The target is a DUF433 domain-containing protein.

Target sequence: MELERYFDFLSPDDIRIKGTRVGIETVLDDYLDGSSPEEIAARDRSLSLEQVYATLLYYFHNRAQMDAYLEAWRAYTEAAWQEQERNPSPAVRRLRELKAHSASGVGIPAL

Starting binder, an antibody Fv: VH: QVQLVQSGAEVKKPGASVKVSCKASGYTFNKDYFHWVRQAPGQGLEWMGRILYANASTKYAPRLQDRVTMTRDTSTSTVYMELSSLRSEDTAVYYCARGGLWGGMDYWGQGTTVTVSS VL: DVVMTQSPLSLPVTLGQPASISCKSSQSLRLLGELTGLHWFQQRPGQSPRRLIYKASDRSSGVPDRFSGSGSGTDFTLKISRVEAEDVGVYYCMQEKQLPLTFGQGTRLEIK

Co-folded model of the target and the binder:
């Protein structure tokens, strides 16, 4: 179980890279979306290239369980995002209103 | 604390369908699975399947996959199990149970008795 | 399917004496992070099952410390250090390694 020393198993559905607050799902989602291990490590200063490769190797060694882990995280993330879209916070509503005025090209009359 | 409250007992004829509900009180548990487990009179426990609450993704026991459908309604915090083409062998108590991935089933409903008799 | 085999299937015990229930799986129940996909449930007469032990050895909240679980791989044991009258019921092990989830046949614990 040498690979498992790279991770903190906080719960069955929350596995993080040891010494960081980064969940393995973040690295795996980036990789599966097409990022190279080098790009992933470059974007997150808390991660070493060694940690990124360890995460990928762990994923491939444990495909069935890791696919279930990722499915749960993706479903959770998608549900949370859809809830925010239906019931945006006041700050998010204000941002969307400002963005909508800019995108429409409506000039500010009293400028 | 989570509670799971199931719909009442059902009596059905062979060939009919039954739909059992399971209402979770309080929270929506987006990373939780809801399982259905049945127990024929005097028999052990049989897992029927599970639904991932967040996206309604389902996995069914192969023996039942042609007859079972599981759904959920996030607005009412309710999961459902429908079993079609009922046979007398489907006479059982049907339990819903909740749990996270690999955490087992930590909360169980009170059970719903389904009797299939001609 | 993973086959779960319990022994004994019937377990008469004198009050205050220890009890031990064996559960064996047809394949290893090892999961990620040294986790074990093996759980124990108690079903008292006329009641729903309740989880006693999960991940082979972790006690559920509210379960007395006279209950303990042990084992790894394919061989697991539930122990009750001193049986009380309220312990009467059927005990099931369940694997959560592979779908479909499967239970042992059950062990009926009774007071002599």
């Amino acid at each position: 179980m040498e690979l498992e020393r790279y991770f903190d198993f906080l719960s069955p559905d929350d596995i993080r890279i040891k010494g960081t607050r980064v969940g393995i799902e973040t690295v795996l989602d980036d990789y599966l979306d097409g990022s190279s291990p080098e790009e992933i490590a470059a974007r997150d200063r808390s991660l070493s290239l060694e940690q990124v490769y360890a995460t990928l190797l762990y994923y491939f060694h444990n495909r069935a369980q890791m696919d279930a882990y990722l499915e749960a995280w993706r479903a959770y993330t998608e549900a949370a995002w859809q809830e925010q879209e239906r019931n945006p916070s006041p700050a998010v509503r204000r941002l969307r209103e400002l963005k909508a005025h800019s995108a429409s090209g409506v000039g500010i009359p009293a400028l | 604390q989570v509670q799971l409250v199931q719909s009442g007992a059902e009596v059905k004829k062979p060939g009919a369908s039954v739909k059992v509900s399971c209402k979770a009180s309080g929270y929506t548990f987006n990373k939780d699975y809801f399982h259905w487990v049945r127990q024929a009179p005097g028999q052990g426990l049989e897992w029927m399947g599970r639904i991932l609450y967040a996206n309604a993704s389902t996995k069914y026991a192969p023996r039942l996959q042609d007859r079972v459908t599981m759904t959920r309604d996030t607005s009412t915090s309710t999961v459902y199990m429908e079993l079609s083409s009922l046979r007398s062998e489907d006479t059982a108590v049907y339990y819903c149970a909740r749990g996270g991935l690999w955490g087992g089933m930590d909360y169980w409903g009170q059970g719903t008795t389904v009797t299939v008799s001609s | 399917d993973v086959v779960m085999t319990q022994s004994p299937l019937s377990l008469p015990v004198t009050l205050g004496q220890p009890a031990s229930i064996s559960c064996k799986s047809s394949q290893s129940l090892r999961l990620l992070g040294e986790l074990t996909g093996l759980h124990w449930f108690q079903q008292r007469p006329g009641q729903s099952p309740r989880r006693l032990i999960y991940k082979a050895s972790d006690r559920s909240s509210g379960v007395p410390d006279r209950f303990s679980g042990s084992g790894s791989g394919t061989d697991f044991t539930l122990k009750i250090s001193r049986v009380e009258a309220e312990d009467v019921g059927v005990y099931y092990c369940m694997q959560e390694k592979q779908l479909p989830l499967t239970f042992g046949q059950g062990t009926r614990l009774e007071i002599k």

Every complex described here is a computed model, and every binding outcome is a prediction, not a measurement.

## Mutant 1: L:L32F

For this binder, L:L32F is predicted to be binding-neutral. (H: and L: mark the binder's heavy and light chains, each numbered sequentially; target residues have no prefix.)

In CDR-L1, L:L32 lies against target residues Y58, N62, Q65 and M66, with a backbone hydrogen bond to Q65. Phenylalanine reaches further, to F9 and I15, but gives up N62 and that bond, while neighboring L:G33 loses its backbone bond to Y58. Elsewhere, H:Y33 gains a hydrogen bond to E71. The gains and losses plausibly cancel, and leucine stays.

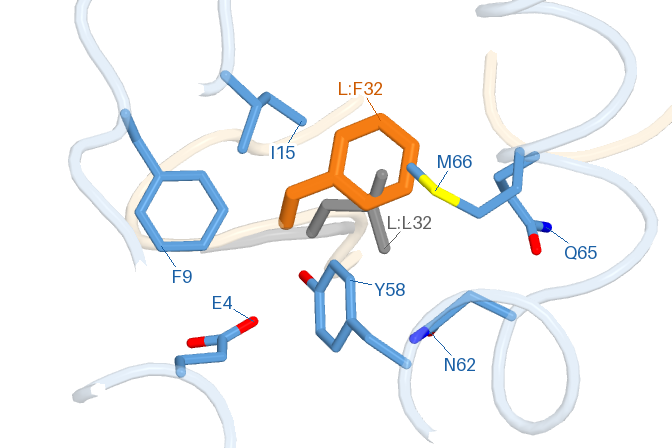
L:L32F near F9, I15, Y58, Q65 and M66, with the old side chain in gray, the new one in orange and target residues in blue. Each close-up shows one of several predicted models, with close polar atoms joined by dashes; the discussion ignores those that don't recur across predictions.

## Mutant 2: H:A54G

The replacement H:A54G leaves the predicted stability of the complex about unchanged. In CDR-H2, the alanine's methyl group rests on A75, part of a target helix. Glycine only grazes A75 and A79, but H:N30 settles against A79, which may make up for the missing methyl. The replacement is not carried forward.

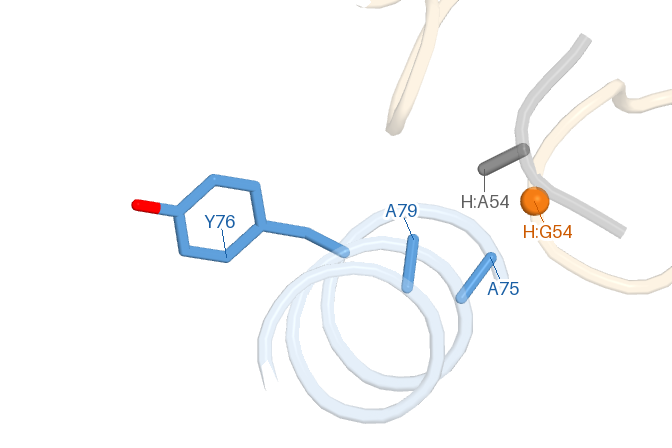
H:A54G beside target residues A75, Y76 and A79.

## Mutant 3: H:A54G, L:L32Q, L:G33V, L:E34M

Predicted engagement of the target by the mutant combining H:A54G, L:L32Q, L:G33V and L:E34M wanes sharply. Beforehand, H:A54 touches A75, L:L32 sits among Y58, N62, Q65 and M66, and the L:G33 backbone hydrogen-bonds to E4 and Y58. L:E34 has no consistent partner.

The mutant cannot be placed reliably on the target, so its contacts are unknown. Rewriting this stretch of CDR-L1 may upset both its shape and its nonpolar packing, but no single replacement can be blamed. None is kept.

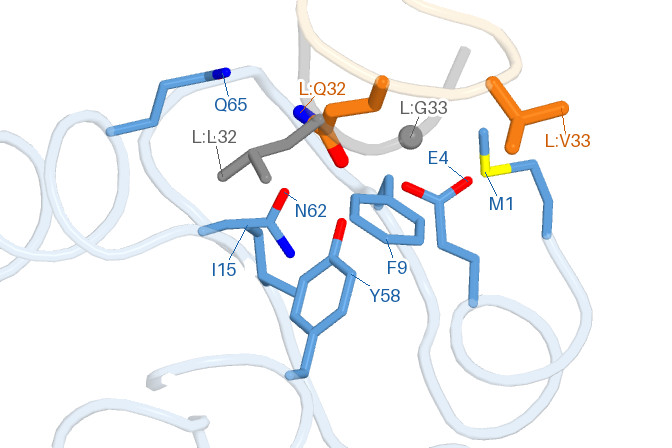
L:L32Q and L:G33V, laid onto the earlier design's pose, near target residues E4, F9, Y58, N62 and Q65.

## Mutant 4: L:G33T

With L:G33T in place, the binder is predicted to fall far short of the best design so far, which is still the starting one. Glycine brings the loop's backbone up to E4 and Y58, whereas threonine yields no dependable binding arrangement.

Glycine can adopt backbone angles that are costly for other residues, particularly beta-branched ones such as threonine and valine. A reasonable inference is that CDR-L1 needs that freedom here, which would also fit mutant 3. Glycine stays.

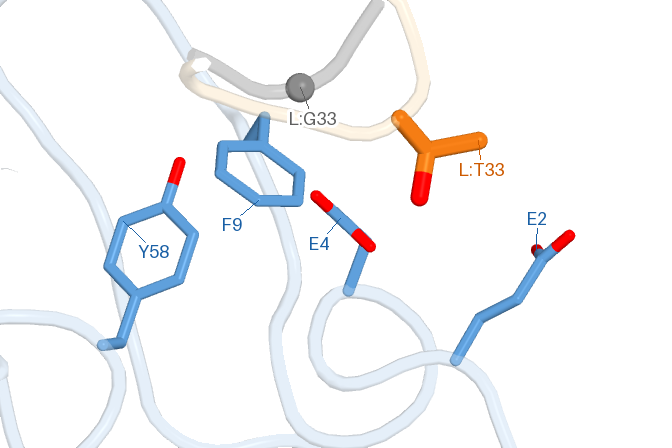
L:G33T with target residues E2, E4, F9 and Y58.

## Mutant 5: H:N30G, H:Y33H, H:N55Y, L:E34T

For this binder, H:N30G, H:Y33H, H:N55Y and L:E34T together are expected to hinder binding. Of the original residues, only H:N55 sits firmly against the target, at A75. H:N30 brushes Y76, H:Y33 brushes E71, and L:E34 makes no lasting contact.

A bulky tyrosine might be hard to fit beside the helix at A75, but the mutant's placement is too uncertain for contacts to explain the loss. The set is dropped.

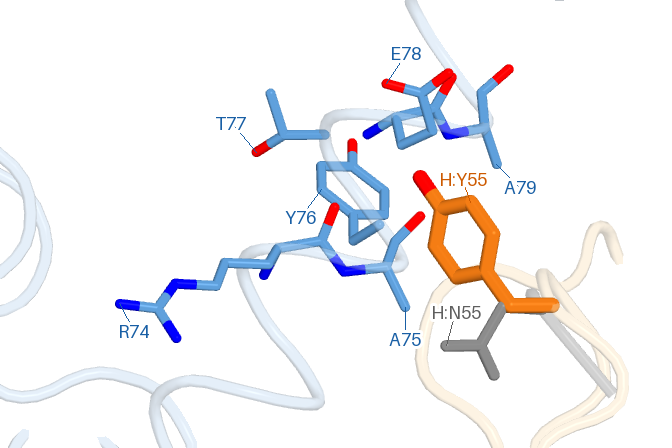
H:N55Y, laid onto the earlier design's pose, beside target residues R74 through A79.

## Mutant 6: L:E34Y

The computed outcome of L:E34Y is a complex about as stable as before. Where the glutamate has no regular partner, the tyrosine ring leans on target residue E4. At the same time, L:G33 loses its backbone hydrogen bond to E4, so the loop seems to trade one way of holding that residue for another. The starting design remains the best design so far.

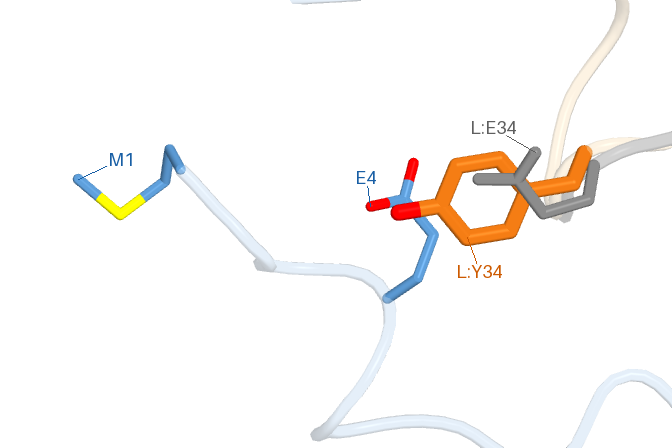
L:E34Y next to target residues M1 and E4.

## Mutant 7: H:N30D

Modeled engagement of the target by the H:N30D mutant persists essentially unchanged. The asparagine, in CDR-H1, only skims Y76, while aspartate lies against both Y76 and A79. Neither offers a positive charge to the carboxylate, which may be why the closer fit brings no clear benefit. Asparagine is retained.

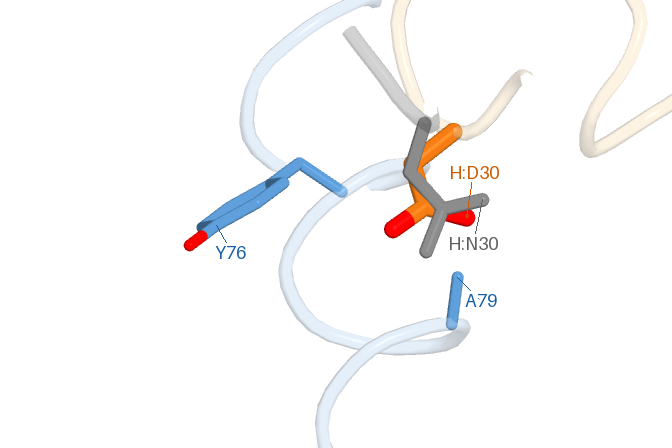
H:N30D alongside target residues Y76 and A79.

## Mutant 8: H:G100R

With H:G100R in place, the binder is predicted to outbind the best design so far. This CDR-H3 glycine has no stable contact with the target. Arginine extends to D13, in a target loop, lying against it and forming a salt bridge.

A long, positively charged side chain suits an acidic residue that glycine cannot reach, and the pairing apparently outweighs the loss of contact between L:L31 and Q65. H:G100R is carried forward.

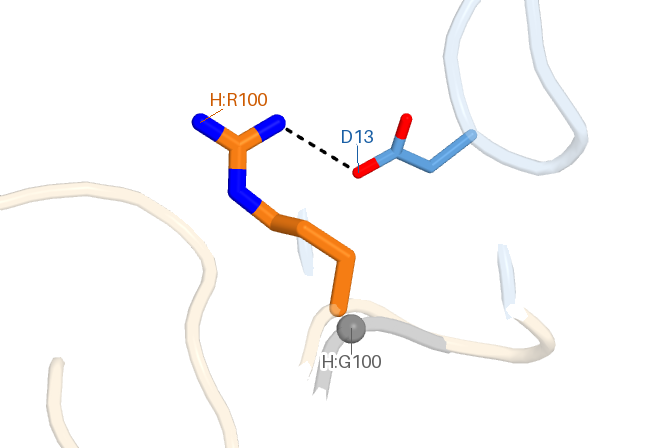
H:G100R and target residue D13.

## Mutant 9: L:E34Y with H:R100 present

For this binder, which now carries H:R100, L:E34Y helps predicted binding. Here the glutamate sits close to the target's E4, putting like charges together. Tyrosine removes that repulsion and lays its ring against F9, on a target strand. L:L31 regains Q65 and L:L32 gains a backbone hydrogen bond to Y58, although L:G33 loses its bond to E4.

In mutant 6, the same tyrosine meets E4 instead of F9 and is neutral, so its value seems to depend on how the rest of the binder sits. This time it is kept.

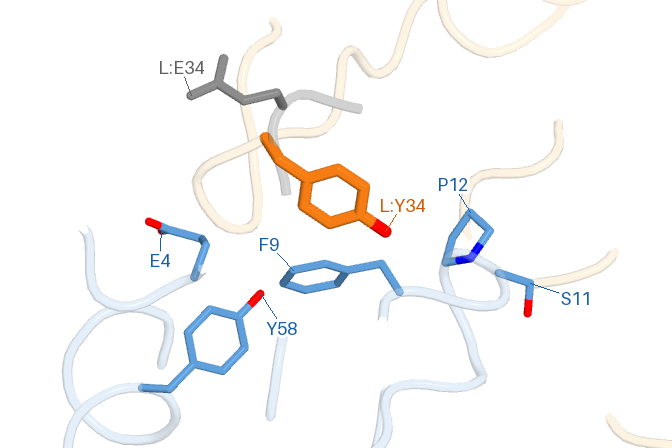
L:E34Y among target residues E4, F9, S11, P12 and Y58.

## Mutant 10: H:N30P, H:K31R, L:G33Y, L:Q98D

The combination of H:N30P, H:K31R, L:G33Y and L:Q98D strongly destabilizes the modeled complex. Before the change, H:K31 nestles among D13, A72, W73 and Y76. H:N30 lightly touches Y76, L:G33 lightly touches E4 and N62, and L:Q98, in CDR-L3, has no settled contact.

No trustworthy pose emerges for the mutant. Losing L:G33 is a natural suspect after mutant 4, though the other replacements may contribute. The best design so far stands.

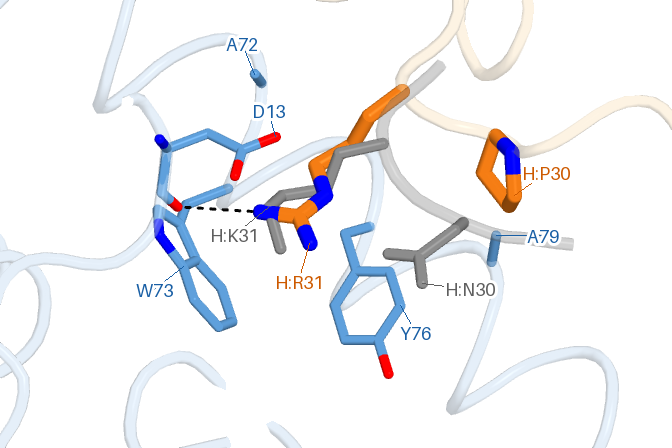
H:K31R and H:N30P with target residues D13, A72, W73, Y76 and A79.

## Mutant 11: H:F29S, H:K31V, L:L32I, L:G33F

Predicted engagement falls steeply for the mutant carrying H:F29S, H:K31V, L:L32I and L:G33F. Locally, the light chain looks well fitted. L:I32 keeps the leucine's neighbors and adds M66, with its backbone bond going to Q65 instead of Y58. L:F33 spreads across F9, I15, I24, Y58, M66 and Y69, and bonds to Y58 through the backbone.

The heavy chain, however, gives up a good deal. H:S29 loses the phenylalanine's hold on Y76 and A79, and H:V31 keeps only Y76. H:N55 also parts from A75, H:R100 loses its packing against D13, and H:W102 leaves P12. Burying a new ring apparently cannot compensate, and it might even shift the binder, although the replacements' effects cannot be separated. None is retained.

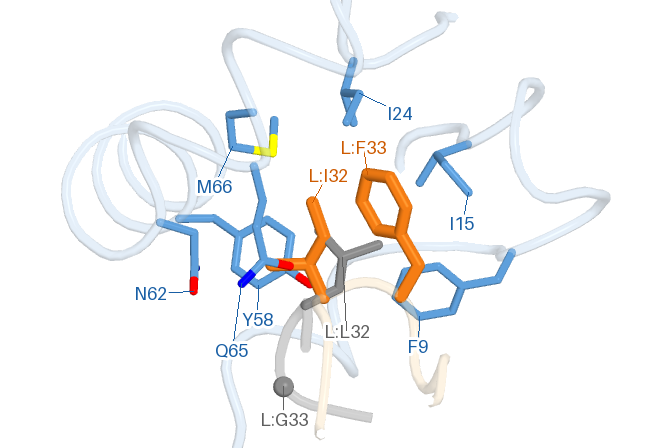
L:L32I and L:G33F amid target residues F9, I15, I24, Y58, N62, Q65 and M66.

## Mutant 12: H:A54G with H:R100 and L:Y34 present

With H:A54G in place, the binder is expected to underperform the best design so far. As in mutant 2, firm contact with A75 becomes a glancing approach to A75 and A79, and H:N30 picks up A79.

This time, though, H:F29 also loses Y76 and A79, while H:K31 exchanges its packing against D13 for a salt bridge and a hydrogen bond to that residue's backbone. The lost nonpolar contact along the helix may be what tips the balance. The replacement is set aside.

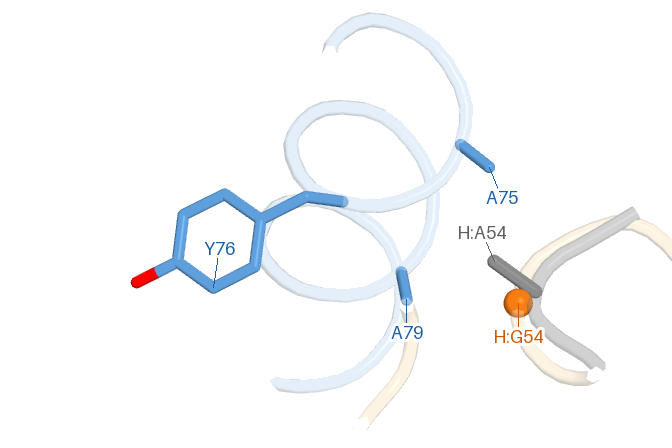
H:A54G near target residues A75, Y76 and A79.

## Mutant 13: H:N30P, H:L52I, H:A54G, H:G103L

For this binder, H:N30P, H:L52I, H:A54G and H:G103L together are predicted to help binding. Proline sits against Y76 and A79, where asparagine only skims Y76. In CDR-H3, H:L103 reaches P12 from a position that previously had no steady partner. H:I52 keeps E71 and A75 but releases A72, which H:Y33 takes up, and H:G54 just grazes A75, A79 and Q82.

H:F29 and H:K31 shift their contacts as they do in mutant 12. Possibly proline now covers the surface that H:F29 vacates, while leucine adds nonpolar contact at the target loop. The credit belongs to the group, however, and all four replacements are carried forward.

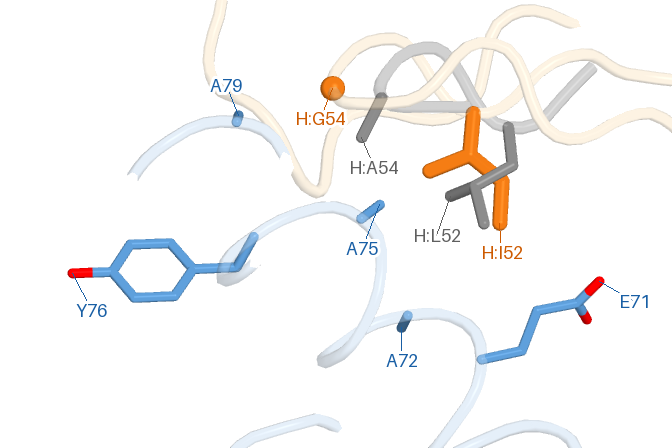
H:L52I and H:A54G with target residues E71, A72, A75, Y76 and A79.

## Mutant 14: H:G54Y

The computed outcome of H:G54Y is a much less stable complex. Tyrosine makes solid contact with A79, in place of glycine's faint brush with A75, A79 and Q82. But H:I52 loses A75, and H:N55 loses both its packing and its hydrogen bond with E78. The large ring probably props CDR-H2 away from the helix, so glycine stays.

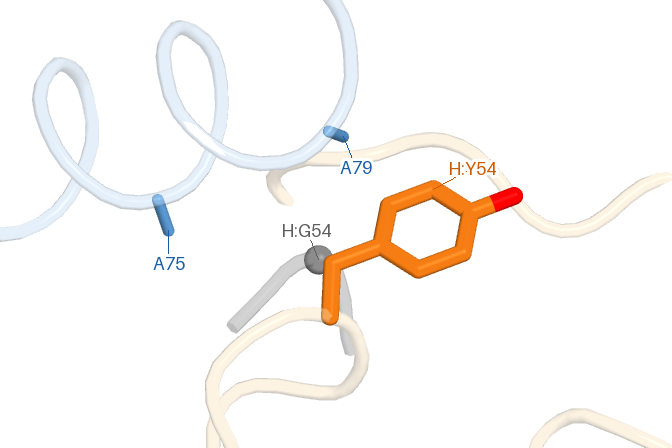
H:G54Y beside target residues A75 and A79.

## What the predictions favor

The best design overall is mutant 13, which is predicted to bind far better than the start. It carries H:N30P, H:L52I, H:A54G, H:G100R, H:G103L and L:E34Y.

Its sequence: VH: QVQLVQSGAEVKKPGASVKVSCKASGYTFPKDYFHWVRQAPGQGLEWMGRIIYGNASTKYAPRLQDRVTMTRDTSTSTVYMELSSLRSEDTAVYYCARGRLWLGMDYWGQGTTVTVSS VL: DVVMTQSPLSLPVTLGQPASISCKSSQSLRLLGYLTGLHWFQQRPGQSPRRLIYKASDRSSGVPDRFSGSGSGTDFTLKISRVEAEDVGVYYCMQEKQLPLTFGQGTRLEIK

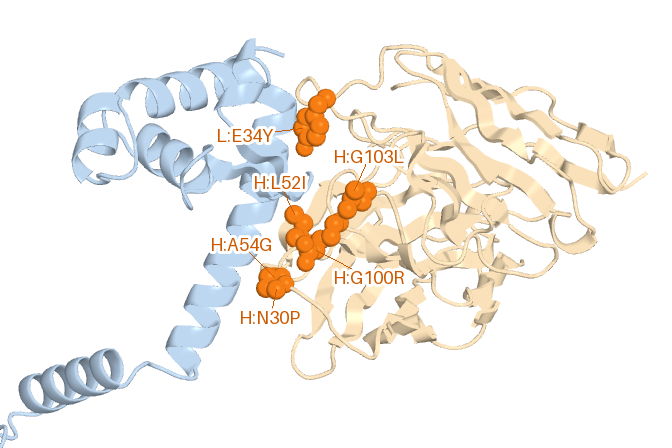
The whole final complex, with the target in pale blue, the binder in pale orange and side chains that differ from the start as orange spheres.

In this confidently modeled interface, the target's acidic residues favor positive or hydrogen-bonding partners. H:K31 and H:R100 form salt bridges with D13, H:R50 and H:S57 engage E71, and H:N55 bonds to E78.

Elsewhere, the predictions favor close nonpolar packing. H:P30, H:K31, H:Y33, H:I52 and H:L101 cover the helical surface from A68 to A79. H:W102, H:L103 and L:L35 gather around P12, with the tryptophan also reaching Q65 and Y69. The leucines L:L31 and L:L32 cover the patch formed by Y58, N62 and Q65. With H:R100 present, aromatic L:Y34 against F9 is preferred to an acid near E4.

The predictions argue against bulk at H:54, where the choice between alanine and glycine depends on the surrounding design. They also favor keeping L:G33, since every mutant that replaces it fares far worse. On this target, an added contact is worth pursuing when the other loops can keep their hold.